# Substitutions in an antibody Fv directed at an XRE family regulator

The target was an XRE family transcriptional regulator from Gammaproteobacteria, or possibly one domain of it. Its binding site was largely helical, with contributions from loops.

Target sequence: MKTNDESPFPKRLKEARKAKGLSQKQLGILAGMDQFAASARMNQYEKGVHSPDFKTVKALADILEVPTAYLYCVEDELANKILNFMN

Starting Fv: VH: QVQLVQSGAEVKKPGASVKVSCKASGYTFTDYFINWMRQAPGQGLEWMGWIYPKTGLAKYADKFQGRVTFTLDTSISTAYMELSRLRSDDTAVYYCARGLGVGLSYFAYWGQGTLVTVSS VL: DVVMTQSPLSLPVTLGQPASISCRSSQSLEGSLYPNNLHWYLQKPGQSPQLLIYKISNRASGVPDRFSGSGSGTDFTLKISRVEAEDVGVYYCMQSVQMPYTFGQGTKLEIK

Residues are numbered sequentially along each chain. In the starting model, heavy F33, W50, Y52, T55 and L57 gathered around target L30. Heavy V102 and S105, in CDR-H3, met a charged region comprising target K20, D62 and E65, while light L33 and Y34 lay against the helix bearing target A19.

All structures and binding effects described here were computed rather than measured. Each variant was ranked against the baseline, meaning the best design up to that point.

## Heavy L57F

Heavy L57F left predicted affinity essentially unchanged and was not retained. Leucine and phenylalanine at this CDR-H2 position both contacted target Q26, I29 and L30, so the aromatic ring reached no new partner.

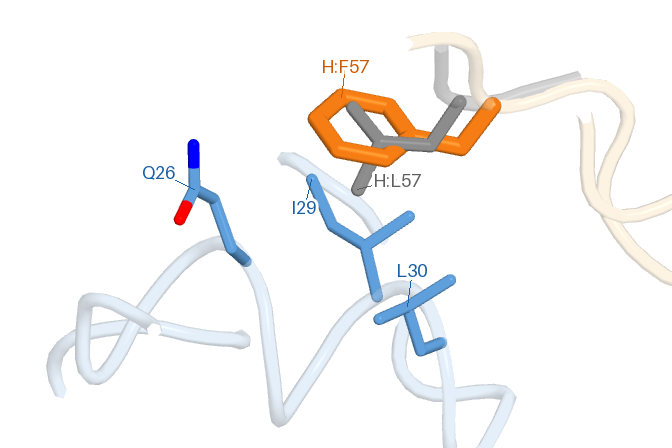
Heavy L57F beside target Q26, I29 and L30, with the old side chain gray, the new one orange and target residues blue. Here and below, any dashes link polar atoms that lie close in one sampled model; the text follows the consensus of the predictions, so the two can differ.

## Light L33I and P35K

The variant combining light L33I and P35K was predicted to bind more tightly and became the baseline. In CDR-L1, isoleucine preserved the leucine's contacts with target A16, A19 and Y70 but exchanged L83 for E15. The proline had grazed target N84, whereas lysine found no lasting partner. Either the different branching or the removal of proline's backbone constraint may have improved the loop's fit.

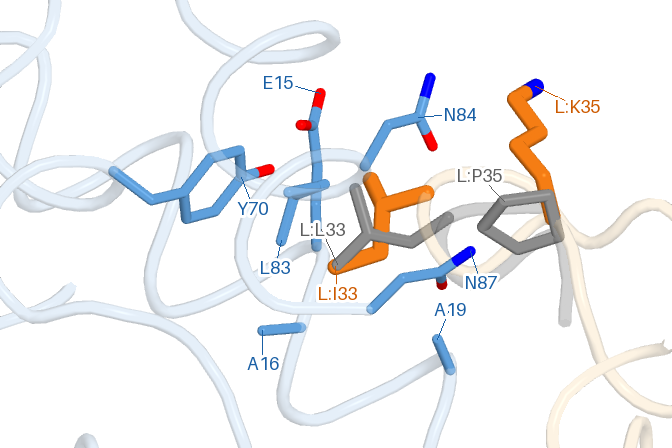
Light L33I and P35K with target E15, A16, A19, Y70, L83 and N84.

## Heavy F33W and light Y34Q

Predicted affinity decreased with heavy F33W and light Y34Q, and both were set aside. Tryptophan in CDR-H1 maintained contact with target L30 and I63. Light Y34 had rested against target A19, K20 and V66 and hydrogen-bonded to the L64 backbone; glutamine offered only a bond to the E65 backbone. A new bond from the heavy L104 backbone to target E65 apparently did not compensate. Lost aromatic packing was one plausible cost, and the bulkier tryptophan another.

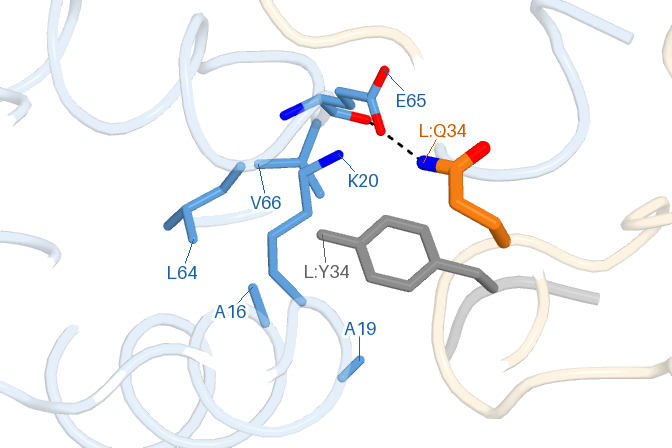
Light Y34Q with target A19, K20, L64, E65 and V66.

## Heavy T55N and V102R

Together, heavy T55N and V102R were predicted to destabilize the complex and were dropped. Threonine had touched target I29 and L30; asparagine stayed against I29 and bonded to its backbone, but left L30. Arginine replaced valine's marginal contacts with target D62 and I63 by a salt bridge to D62. Polar groups must shed water to pair, which may explain why the added bonds brought no net benefit.

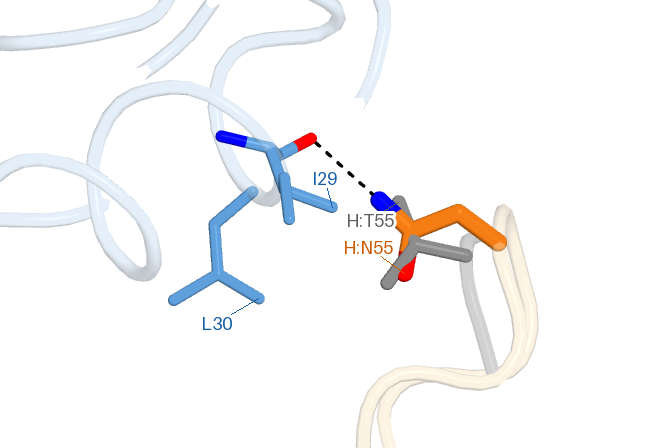
Heavy T55N beside target I29 and L30.

## Heavy G101N

Heavy G101N was expected to make little difference, so the baseline stood. Neither glycine nor asparagine at this CDR-H3 position engaged the target consistently.

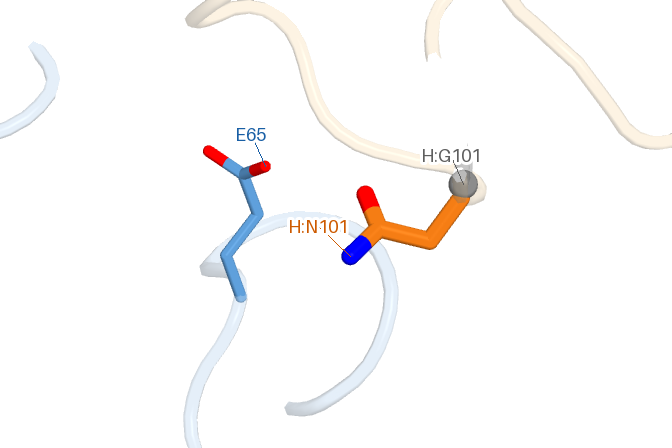
Heavy G101N shown with target E65.

## Heavy L57Y and light N58R

With heavy L57Y and light N58R, predicted binding stayed about level, and neither was kept. Tyrosine added target I29 to the Q26 and L30 contacts that leucine made in this baseline, but heavy T55 lost I29. In CDR-L2, arginine turned a glancing contact with target N87 into packing and a hydrogen bond to its backbone. That residue ends the target sequence, where mobility may limit a contact's value.

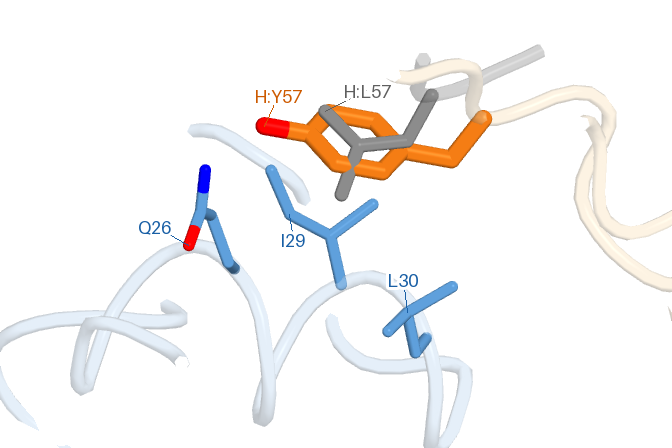
Heavy L57Y beside target Q26, I29 and L30.

## Light N36S

Light N36S had no appreciable effect on predicted affinity and was not adopted. Asparagine had hydrogen-bonded to target N87, while serine made no persistent contact, suggesting that this terminal bond contributed little.

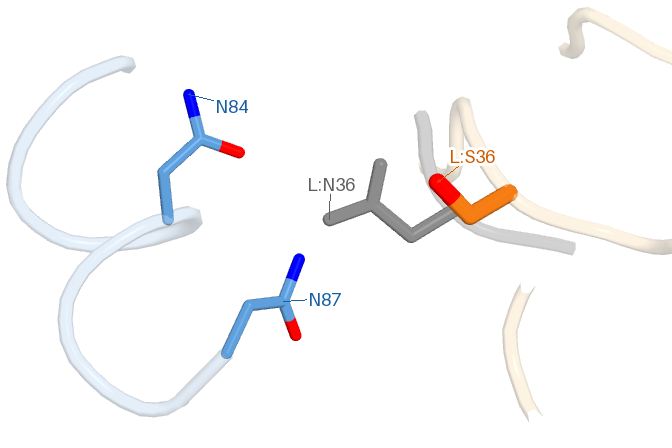
Light N36S with target N84 and N87.

## Heavy Y52I and light K55Y

Heavy Y52I with light K55Y was expected to hurt binding severely and was rejected. Heavy Y52 had covered target L30 and I63, whereas light K55 only skimmed M86 and N87. The variant could not be placed reliably on the target, so its contacts were unknown. Removing a ring from the hydrophobic patch was a plausible cause, but could not be separated from the light-chain substitution.

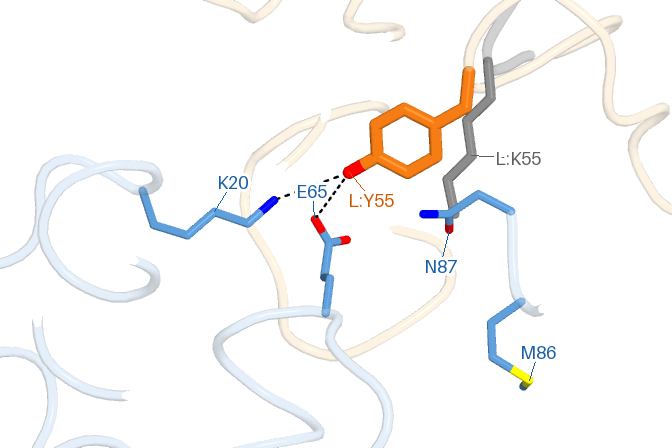
Light K55Y with target K20, E65, M86 and N87.

## Heavy F33P and G103Y

For heavy F33P and G103Y, predicted affinity decreased sharply, leaving the baseline in place. Phenylalanine had lain against target L30 and I63, and glycine had just reached E65. No dependable model of the new complex emerged. Proline removes an aromatic surface and restricts the backbone, while tyrosine needs much more room than glycine, so either could have disrupted the fit.

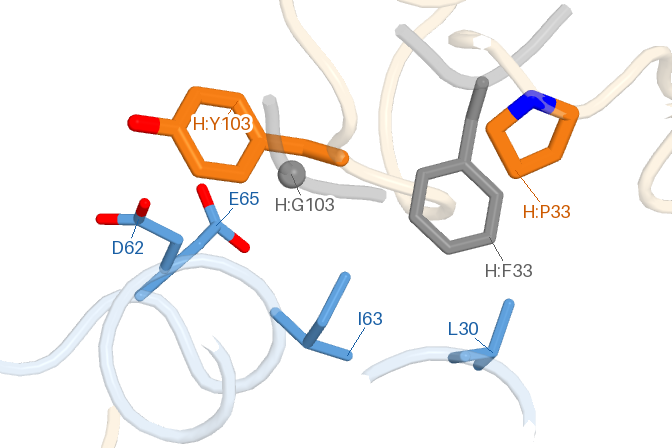
Heavy G103Y and F33P with target L30, D62, I63 and E65.

## Heavy L104S

Heavy L104S was predicted to stabilize the complex and was carried forward. Leucine had scarcely contacted target E65, whereas serine hydrogen-bonded to it. The heavy G103 backbone also gained a bond to target K20, although heavy S105 lost its bond to E65. A small hydroxyl side chain probably suited this charged surface better than a hydrocarbon.

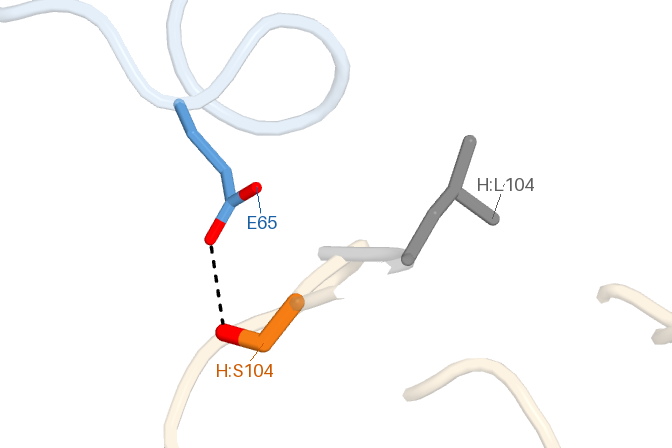
Heavy L104S beside target E65.

## Heavy S104R

The heavy S104R variant was predicted to bind more weakly, so serine remained. Despite its complementary charge, arginine gave up serine's bond to target E65 and bonded to the I63 backbone instead. The link between heavy G103 and target K20 also disappeared. Taken with the leucine result, this suggested that compactness and bond geometry mattered more here than charge.

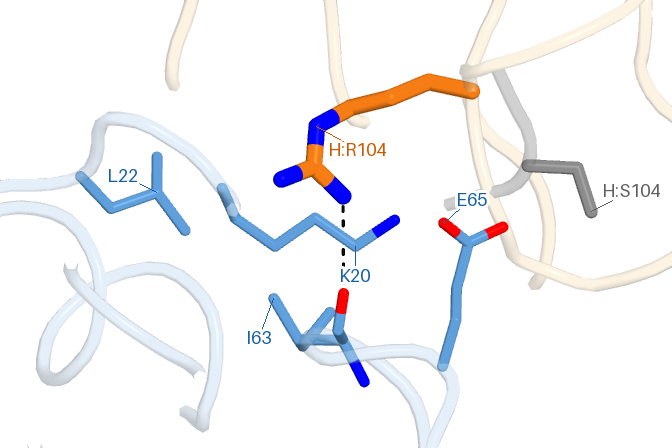
Heavy S104R with target K20, L22, I63 and E65.

## Heavy F33W

On its own, heavy F33W was predicted to destabilize the complex greatly and was discarded. The larger ring kept target L30 but traded I63 for K20. Elsewhere, heavy Y52 lost target I63, light I33 lost target Y70, and light Y34 lost target V66, as though the added bulk had unseated both chains. Tryptophan may therefore have contributed to the earlier decline alongside light Y34Q, although that baseline differed.

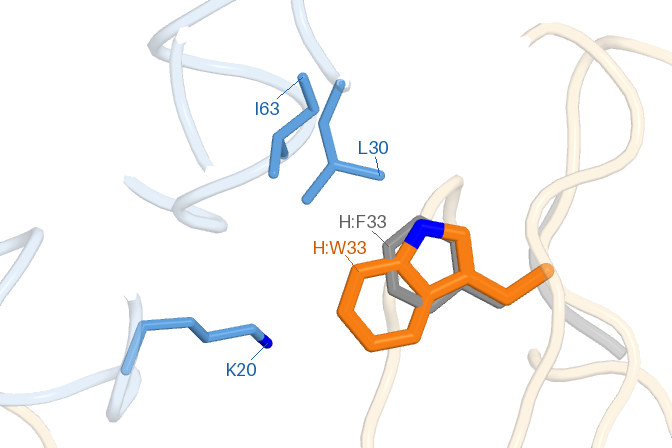
Heavy F33W beside target K20, L30 and I63.

## Light L29F

With light L29F, predicted affinity increased substantially, establishing a new baseline. Neither side chain at this CDR-L1 position made sustained contact with the target. However, the heavy G103 backbone gained a hydrogen bond to the target D62 backbone, and heavy S105 engaged target E65 through both backbone and side chain. Heavy F33, G103 and S104 lost their respective contacts with target L30, K20 and E65. Phenylalanine may have altered packing within the Fv, but these exchanges did not readily explain so large a gain.

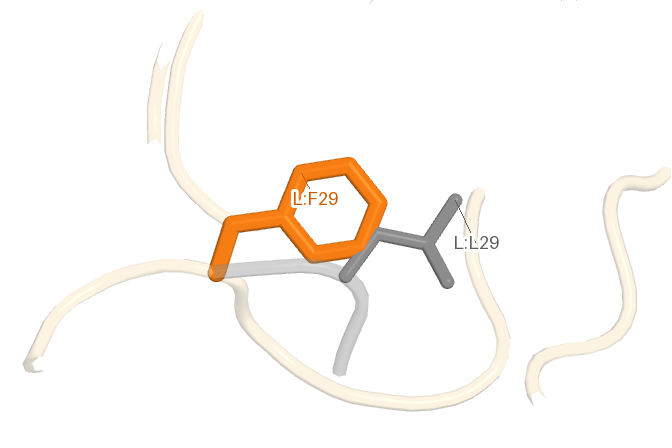
Light L29F, with no target residue near enough to be drawn.

## Heavy G103A

Heavy G103A was expected neither to help nor to hurt, and glycine stayed. Alanine contacted target I63 in place of the backbone bond to D62, while light Y34 lost target V66 and light N37 lost its bond to target E65. The new nonpolar contact may have offset these losses.

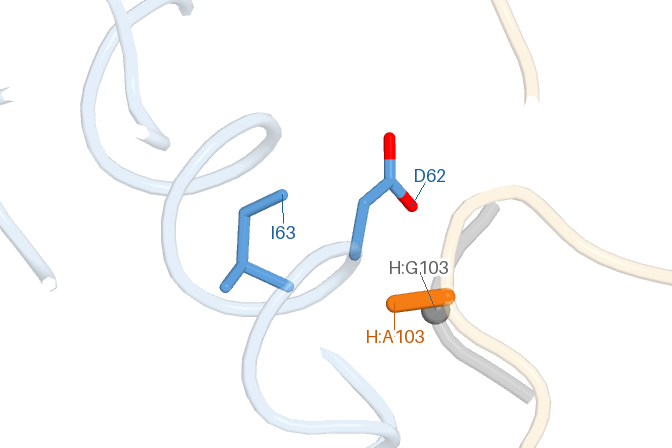
Heavy G103A beside target D62 and I63.

## Light I33H and N58H

Light I33H and N58H gave a variant predicted to bind more weakly, which was not retained. Light H33 kept target A16, Y70 and L83, exchanged E15 for A19, and hydrogen-bonded to Y70. Light H58 remained against target M86 but lacked asparagine's bond to N87. Heavy F33 regained target L30, while heavy L57 lost target I29 and light N37 lost target E65. A polar ring may have been a poorer match for the largely nonpolar surface around target A16, although neither histidine was examined alone.

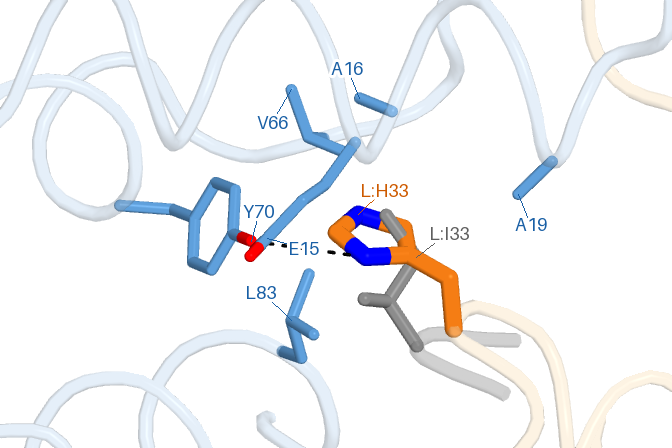
Light I33H with target E15, A16, A19, Y70 and L83.

## Heavy V102A and light Y54W

The combination of heavy V102A and light Y54W was expected to hurt binding, and the baseline was unchanged. Alanine preserved little of valine's contact with target D62. In the light framework, tryptophan lay against target M86 and N87, where tyrosine had only brushed M86. Heavy L57, light I33 and light Y34 lost target I29, Y70 and V66, respectively. Extra contact at the terminus apparently did not repay looser packing elsewhere, for which either substitution could have been responsible.

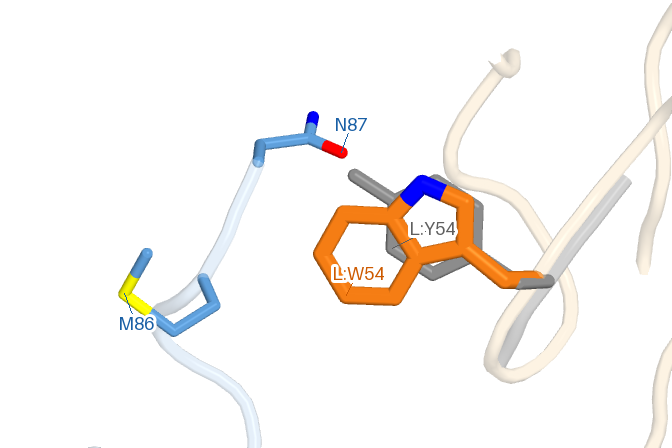
Light Y54W beside target M86 and N87.

## The resulting design

The best design carried light L29F, L33I and P35K together with heavy L104S. It was predicted to bind far more tightly than the starting Fv, and its interface was modelled with confidence.

Final Fv: VH: QVQLVQSGAEVKKPGASVKVSCKASGYTFTDYFINWMRQAPGQGLEWMGWIYPKTGLAKYADKFQGRVTFTLDTSISTAYMELSRLRSDDTAVYYCARGLGVGSSYFAYWGQGTLVTVSS VL: DVVMTQSPLSLPVTLGQPASISCRSSQSFEGSIYKNNLHWYLQKPGQSPQLLIYKISNRASGVPDRFSGSGSGTDFTLKISRVEAEDVGVYYCMQSVQMPYTFGQGTKLEIK

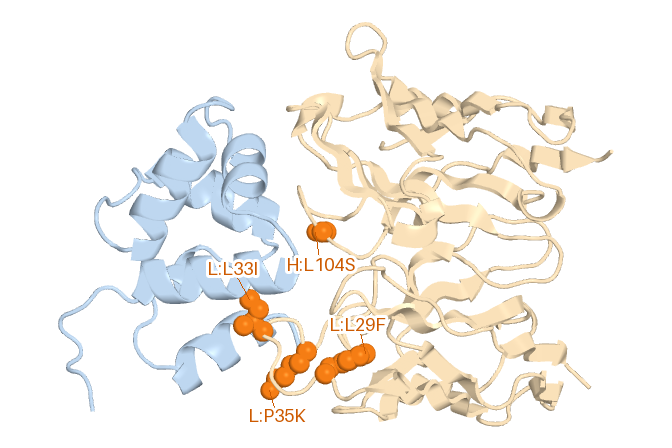
The whole final complex, with the target pale blue, the binder pale orange and side chains differing from the start as orange spheres.

## What the predictions favored

The predictions favored a close-fitting cover over target I29, L30 and I63, supplied by heavy F33, W50, Y52, T55 and L57. Phenylalanine was strongly preferred to tryptophan at heavy 33, whereas heavy 57 accepted leucine or an aromatic ring. Variants that removed the aromatic ring at heavy 33 or 52 fared very poorly, though each carried a second substitution.

Against target D62 and E65, compact CDR-H3 residues were preferred: valine at heavy 102, glycine or alanine at 103, and serine rather than leucine or arginine at 104, with heavy S105 providing hydrogen bonds. Neither variant that introduced arginine near these acids improved predicted binding.

On the light chain, the favored design placed aliphatic I33 against target A16, Y70 and L83, and aromatic Y34 against target A19, K20 and V66. Polar replacements at these positions appeared only in pairs predicted to bind more weakly. Variants adding contacts at target M86 and N87 brought no predicted gain, whereas phenylalanine at light 29, outside the contact surface, was strongly favored over leucine.